Researcher: The target is the bacterial Mep operon protein MepB: MNHFQEALRYINQTIYEPKQLTVESIQEEKQNAEYGAGVFRLSSKTIRFRVSKITPTKIGQFVAFWEKNSNNKNRPFLSEEAPELLVVTTFKNNTEFGQFVFPKEILVEKNILRSPSTTGKMAIRVYPSWDTPISKQALNTQKWQLPYFVDMSTHNQESIDKIIDLYSL

The starting binder is a nanobody, numbered sequentially along its chain: QVQLQESGGGLVQPGGSLRLSCAASGFTVRENFLYWVRQAPEKGLEWVSTIYPKNGKTYYKDSVKGRFTVSRDNAKNTLYLQMNSLKPEDAAQYYCATFYFEGFLREYRGQGTQVTVSS

This is the structural model for those sequences.
Amino acid sequence: MNHFQEALRYINQTIYEPKQLTVESIQEEKQNAEYGAGVFRLSSKTIRFRVSKITPTKIGQFVAFWEKNSNNKNRPFLSEEAPELLVVTTFKNNTEFGQFVFPKEILVEKNILRSPSTTGKMAIRVYPSWDTPISKQALNTQKWQLPYFVDMSTHNQESIDKIIDLYSL
Amino acid sequence: QVQLQESGGGLVQPGGSLRLSCAASGFTVRENFLYWVRQAPEKGLEWVSTIYPKNGKTYYKDSVKGRFTVSRDNAKNTLYLQMNSLKPEDAAQYYCATFYFEGFLREYRGQGTQVTVSS
């Protein structure tokens, strides 16, 4: 079910407010609502926000992000119109979580956003640092994703500073 | 099962001090993010402070930094907010809160305690 408002409030109270970052222009997205879908501005950056889901048969977590075209068909988001960052919040359990902070440039490079040179995707699987995928394809995916990931489950308080660096703020 | 109960509010003159308490049950204050928020009449909820699990690092809204101090007593499972140099703009209903994941993320918040600052 949709939990965008709860997830954003949690991130705001644990990360954004403590670092004096202001959330503005909040819009919940009706498409993809089961993935905590919304957009907002965080200080100078535009954000598309998601919460991924653990799935029972595969390692990693699933997240969708698609839009409707004029014929009411699903399609990948267009890079030109996309927010600067895609932020995917991942929960391991009731006390452990992390965030991927993907600049839109890597999303184009990895054929996730639609552009003149890319067809895009409507969903991806993300692999937080606590997941140990087995297949070569999943390992390669985790390898490129992890530079954009911060595990907030550690007792290292510098994790917040790292996540803010990824936001380029 | 998860419950939070605030106390310690009251009427104080500008420049005075109050100490709020937040008794927690159903979870451990040491292992969870906890935060104070406040609500003045006809306003939305405003973040005041956050305390991190384990090492207890604290963060404050700029307007209260230096005047308010969050602390916890892990043995009593209780969070505190020491409020010094109170100003009329600090008058509000104060809540302590946490988030707890039970298959989905859920906020737990107490009933609040009223702080009134009269000139």

Modeller: Every structure and every effect on binding here is a computational prediction, not a measurement.

Researcher: In the binder's CDR3, L105 rests against target Y10 and F91. Does L105→K reduce affinity?

Modeller: Yes, predicted affinity falls sharply, and the binder no longer has a reliable placement on the target. Leucine suits a patch of aromatic rings, whereas lysine probably brings a charge that is costly to bury there. The starting design stays as the reference.

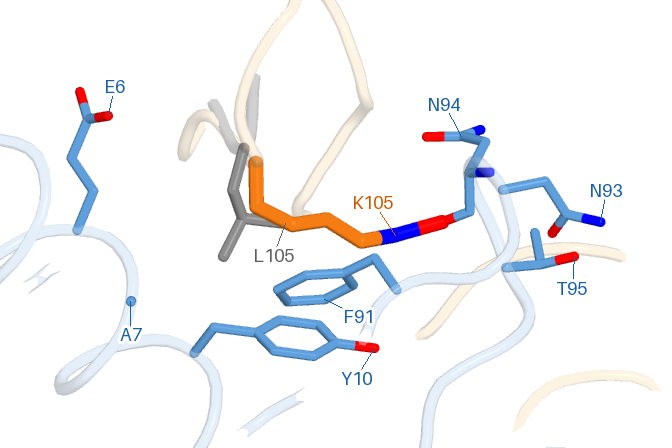
Binder L105→K near target Y10 and F91, with the old side chain in gray, the new one in orange and target residues in blue. In every panel, a dashed line is a polar contact in that particular model; the discussion ignores those that don't recur across predictions.

Researcher: Binder Y59, in CDR2, lies against target P18, and binder F99, in CDR3, against target R9 and Y10. Can you tell me whether Y59→H with F99→L makes a weaker binder?

Modeller: Yes, a much weaker one by prediction, so neither is kept. The complex is too uncertain to show new contacts. Both mutations shrink an aromatic side chain and may leave gaps, but this design cannot separate their effects.

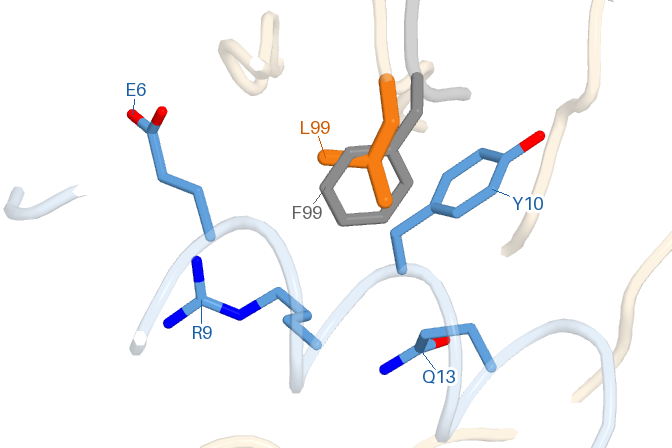
Binder F99→L, one of the paired mutations, near target E6, R9, Y10 and Q13.

Researcher: What is the expected outcome of F99→L alone, replacing the ring that meets target R9 and Y10?

Modeller: Binding is likely to be severely impaired relative to the reference, which stays. Again no dependable pose emerges. This mutation is damaging enough by itself, perhaps because leucine cannot match the broad, flat face that phenylalanine offers to arginine and tyrosine.

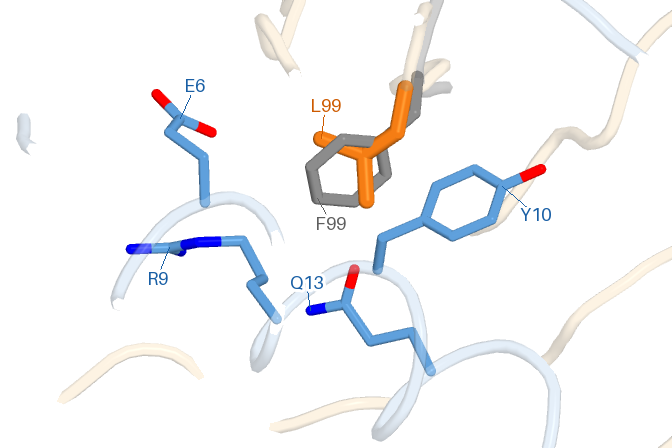
Binder F99→L alone, with target E6, R9, Y10 and Q13.

Researcher: Binder F33, in CDR1, touches target T14, while binder F101, in CDR3, touches target F91, N93 and N94. Is binding up, down or flat after F33→Y with F101→Y?

Modeller: Up, by a large predicted margin, and this becomes the reference. Y33 keeps T14, adds packing with target F97 and H155, and hydrogen-bonds to H155 and the M152 backbone. Y101 still meets F91 and N94, and its backbone now bonds to the backbone and side chain of N94. Binder Y35 also gains a hydrogen bond to target T14. Tyrosine plausibly helps by preserving ring packing while adding a polar tip, though neither mutation can take the credit alone.

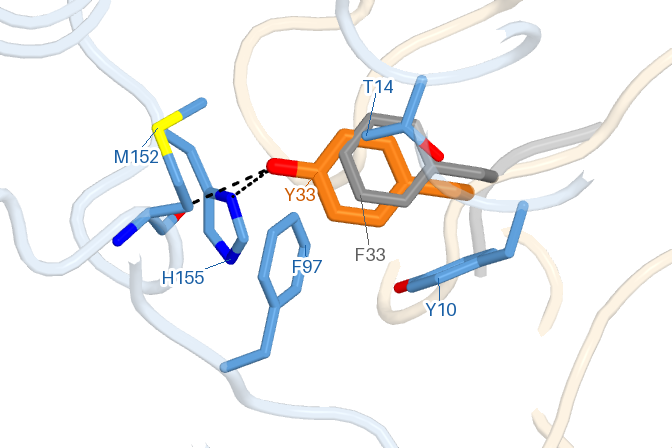
Binder F33→Y among target T14, F97, M152 and H155.

Researcher: So binder Y101 now sits against target F91 and bonds to N94. Is Y101→T likely to harm binding?

Modeller: Yes, it is predicted to be very harmful, and Y101 stays. Threonine still touches N94 but loses F91 and the backbone hydrogen bonds. A short, branched side chain probably cannot reach F91 and hold CDR3 against this target loop.

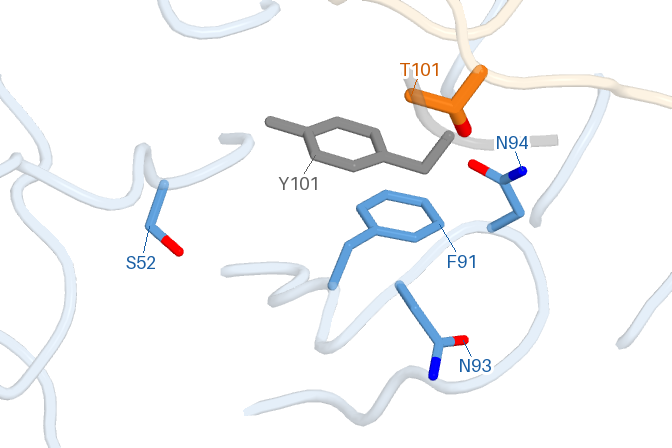
Binder Y101→T beside target S52, F91, N93 and N94.

Researcher: In CDR3, binder Y100 contacts target N94 and T95, and binder L105 contacts target E6, A7, Y10 and F91. Which way does Y100→Q with L105→P shift affinity?

Modeller: Neither way; computed affinity is about the same, and the reference is unchanged. Q100 hydrogen-bonds to N94, and P105 keeps A7, Y10 and F91, suggesting that another nonpolar residue can serve this patch. The bonds from binder Y33 to target M152 and binder Y35 to target T14 disappear, so they may be dispensable, or their loss may be offset.

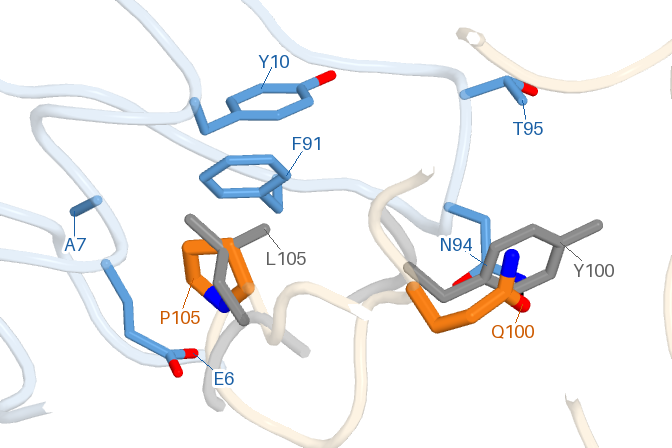
Binder L105→P and Y100→Q with target A7, Y10, F91, N94 and T95.

Researcher: Binder Y33 bonds to target M152 and H155, and binder F104, in CDR3, leans on target M1 and H3. Does Y33→F with F104→V reduce affinity?

Modeller: Yes, modelled affinity drops steeply, and both are discarded. F33 still packs with target T14, F97 and H155 but has no hydroxyl for those bonds, while V104 makes no lasting contact. Either loss, or both, could be responsible.

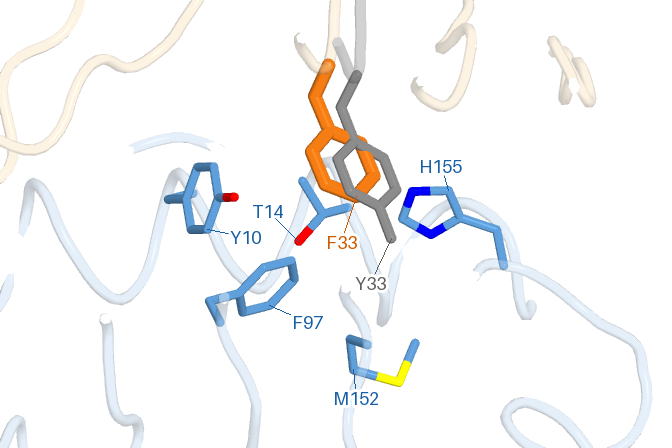
Binder Y33→F near target T14, F97, M152 and H155.

Researcher: In CDR2, binder Y52 hydrogen-bonds to the backbone of target T14. I wonder whether Y52→R makes a weaker binder.

Modeller: Yes, far weaker in the prediction, so Y52 remains. Arginine instead lies against target H155 and bonds to its backbone, and binder Y33 loses contact with target F97. A flexible, charged chain seems a poor substitute for a rigid ring that holds a hydroxyl at T14.

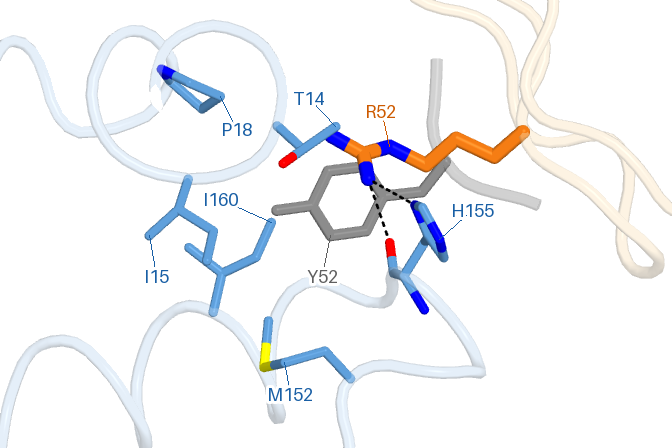
Binder Y52→R with target T14, M152, H155 and I160.

Researcher: What do you expect from Y52→I with F104→E? The old binder residues meet the target at the T14 backbone and at M1 and H3, respectively.

Modeller: Binding is expected to be greatly impaired, and the reference stands. There is no trustworthy pose to inspect. Isoleucine cannot make tyrosine's side-chain hydrogen bond, and glutamate replaces a ring with a charge, but their shares of the damage are unknown.

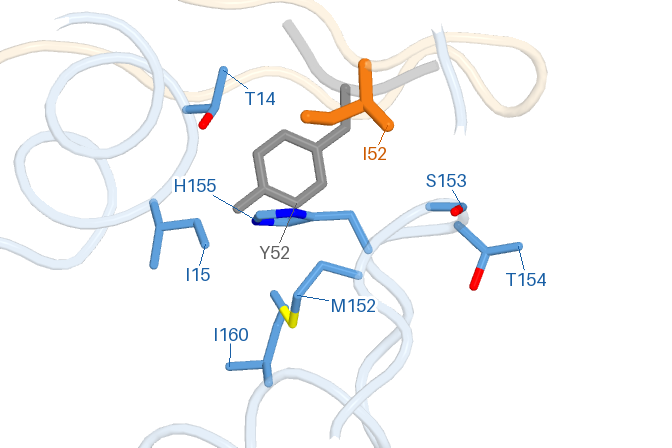
Binder Y52→I near target T14, I15, M152 and H155.

Researcher: Binder Y33 nestles among target T14, F97 and H155, and binder Y101 meets target F91 and N94. Up, down or flat after Y33→R with Y101→P?

Modeller: Far down, as computed, and neither is carried forward. The binder cannot be placed with confidence. Both rings are gone, and proline also lacks the backbone NH that could donate a hydrogen bond to N94. Either mutation might disrupt the fit.

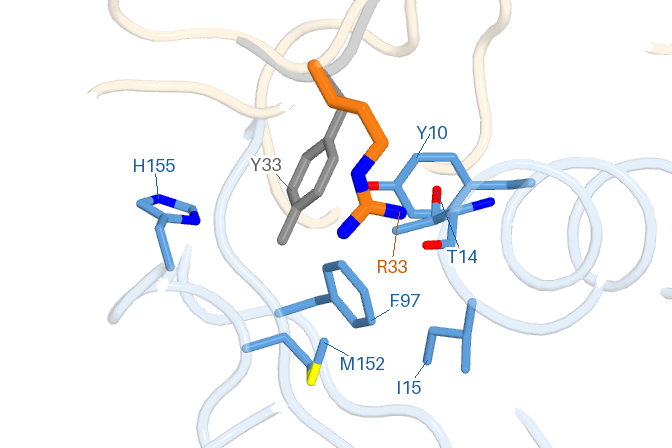
Binder Y33→R, with the variant laid onto the reference pose, near target T14, F97, M152 and H155.

Researcher: Binder E107, in CDR3, forms a salt bridge with target R9. Is E107→N likely to be harmful?

Modeller: Yes, the predicted harm is large, so E107 stays. N107 makes a hydrogen bond through its backbone to target E6, but the salt bridge is gone. The likely lesson is that R9 needs a negative partner, which a shorter, neutral amide cannot provide.

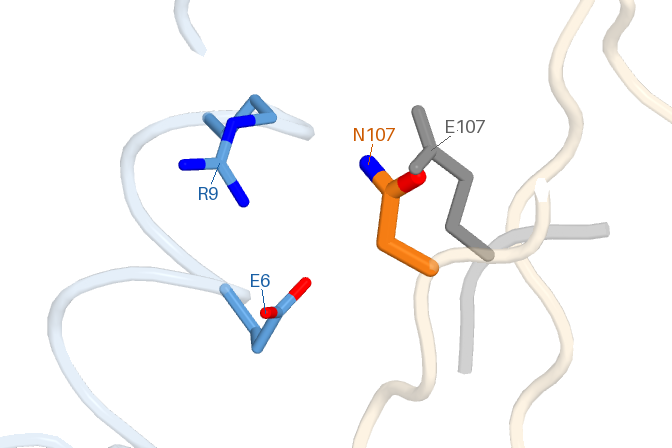
Binder E107→N beside target E6 and R9.

Researcher: Binder Y59 rests on target P18. In which direction does Y59→Q move affinity?

Modeller: Downward; affinity is predicted to drop, and the reference holds. Glutamine only grazes P18, and binder Y33 loses its packing with target F97. Aromatic faces stack well against proline rings, and a flexible polar chain probably covers this one less well.

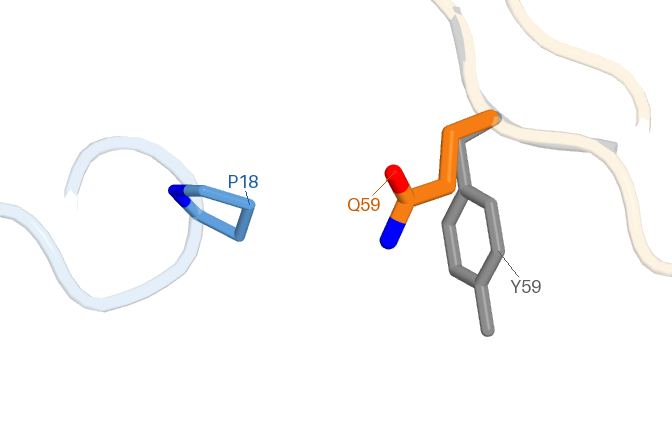
Binder Y59→Q beside target P18, with the old binder laid onto the new pose.

Researcher: Does Y101→I reduce affinity, given that this binder tyrosine packs with target F91 and has backbone bonds to N94?

Modeller: Yes, predicted affinity decreases, though less than with threonine, and Y101 is retained. Isoleucine touches both F91 and N94 but lacks the backbone bonds. Nonpolar bulk seems to do part of the job, while the tyrosine may also position the backbone for bonding.

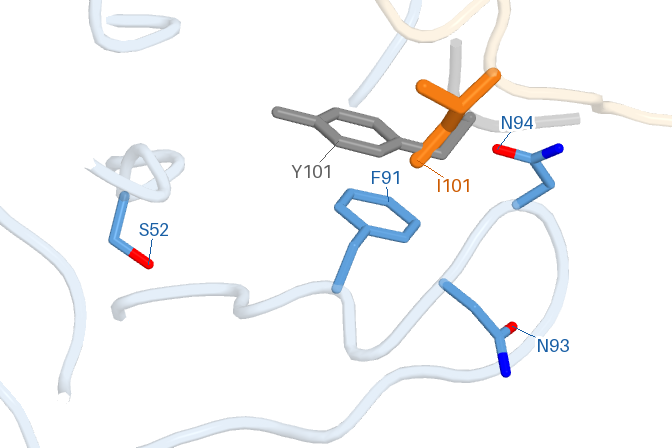
Binder Y101→I with target S52, F91, N93 and N94.

Researcher: Could you tell me whether Y59→M, at the binder's contact with target P18, gives a weaker binder?

Modeller: Yes, it is modelled as much weaker and is set aside. Methionine still lies against P18, so simply touching the proline appears insufficient, and the shape or hydroxyl of tyrosine may matter. The contacts do not explain why methionine fares worse than glutamine.

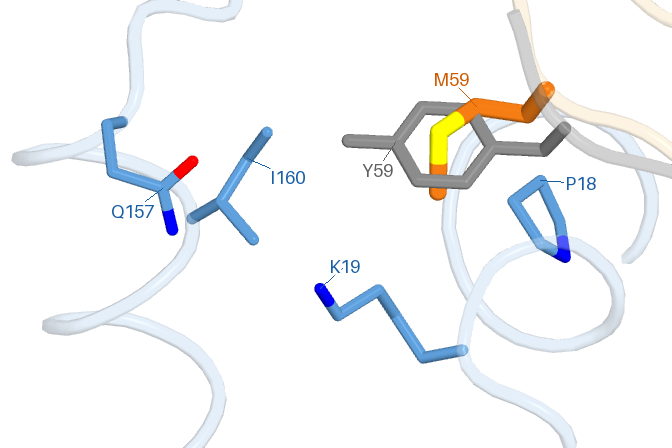
Binder Y59→M near target P18, K19, Q157 and I160.

Researcher: Binder E31, in CDR1, has no consistent contact with the target. How should E31→D compare with the reference?

Modeller: Predicted binding improves, and this design becomes the reference. Aspartate keeps the charge on a shorter chain and only brushes target T95. Elsewhere, binder Y52, Y59 and D62 gain packing with target M152, I160 and Q20, respectively. The benefit may be indirect, since D31's own contacts do not account for it.

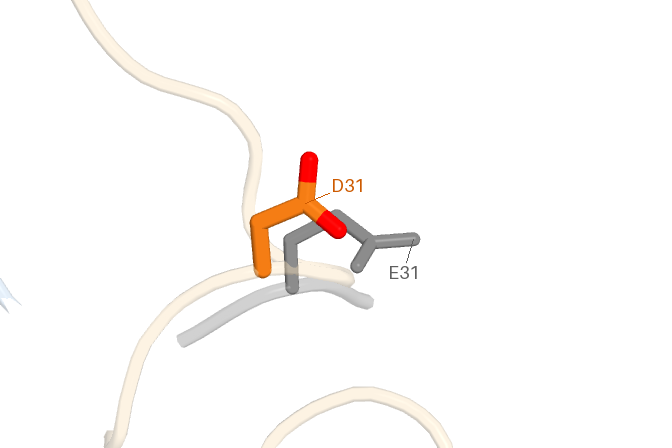
Binder E31→D, with no target residue close enough to be drawn.

Researcher: In this reference, binder K57 in CDR2 has no stable partner on the target. Up, down or flat after K57→L?

Modeller: Up, according to the prediction, so L57 joins the reference. Leucine settles against target N156 and Q157. Binder Y33 and Y52 also pick up packing with target H155, with Y33 hydrogen-bonding to it. Leucine probably fits the carbon portions of those polar residues and helps seat CDR2, without a charge that needs to stay in water.

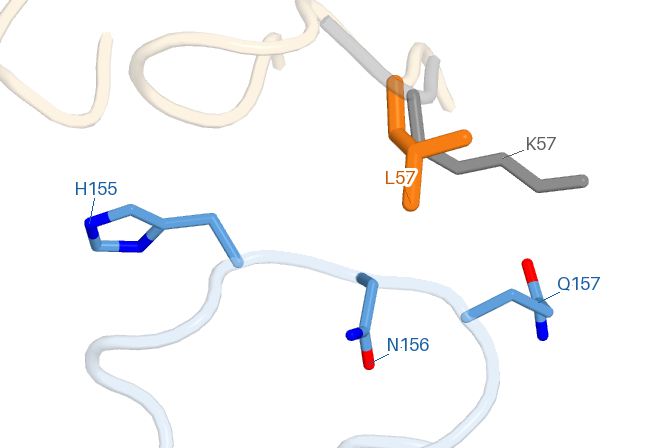
Binder K57→L beside target H155, N156 and Q157.

Researcher: Binder Y59 now touches target P18 and I160 and hydrogen-bonds to Q157, while binder L105 covers target E6, A7, Y10 and F91. Which way does Y59→N with L105→M shift affinity?

Modeller: Steeply downward in the prediction, and neither is kept. N59 hardly reaches P18 and loses its other partners, and binder Y33 loses target F97 and H155. M105 retains leucine's contacts. That makes Y59→N the likelier cause, in line with the other replacements there, although the pair does not isolate it.

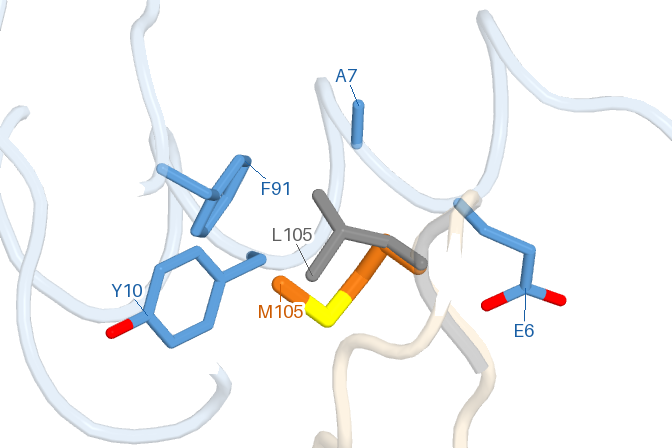
Binder L105→M with target E6, A7, Y10 and F91.

Researcher: Which design is best overall?

Modeller: The one carrying E31→D, F33→Y, K57→L and F101→Y. It is predicted to bind far better than the start, with a confidently modelled interface. Its sequence is: QVQLQESGGGLVQPGGSLRLSCAASGFTVRDNYLYWVRQAPEKGLEWVSTIYPKNGLTYYKDSVKGRFTVSRDNAKNTLYLQMNSLKPEDAAQYYCATFYYEGFLREYRGQGTQVTVSS

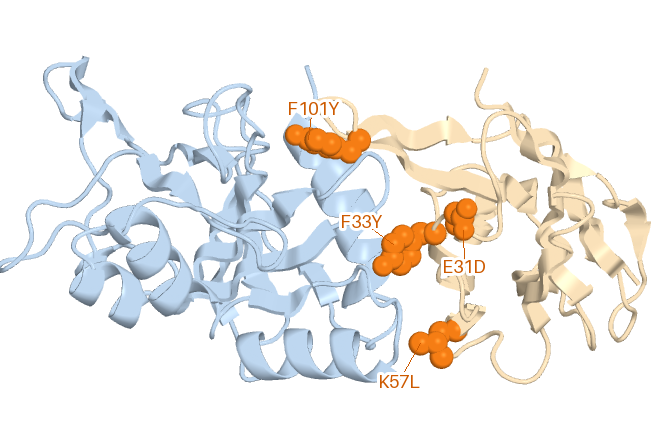
The whole final complex, with the target in pale blue, the binder in pale orange and the side chains that differ from the start as orange spheres.

Researcher: What does this target want from a binder?

Modeller: The predictions favor aromatic side chains across the interface, especially tyrosines that combine packing with hydrogen bonds. In CDR1 and CDR2, that means binder Y33 against target T14, F97 and H155, binder Y52 at the target's T14 backbone, and binder Y59 across target P18, Q157 and I160. They also favor leucine over lysine at binder position 57, beside target N156 and Q157, and aspartate over glutamate at position 31, for less clear reasons.

In CDR3, they favor F99 against target R9 and Y10, Y101 against target F91 and N94, and a negative charge at 107 to pair with target R9. Binder position 105 seems to need a nonpolar side chain for target Y10 and F91. There is some latitude there and at 100, since proline and glutamine are tolerated as a pair. Binder Y35, W47, T50 and D62 also contact the target between Y10 and Q20, but their importance is untested.

The predictions argue against trading the rings at binder positions 52, 59, 99 and 101 for nonaromatic side chains, putting lysine at 105, or removing the charge at 107. Even a hydrophobic replacement that still touches the same target residues can lower predicted binding.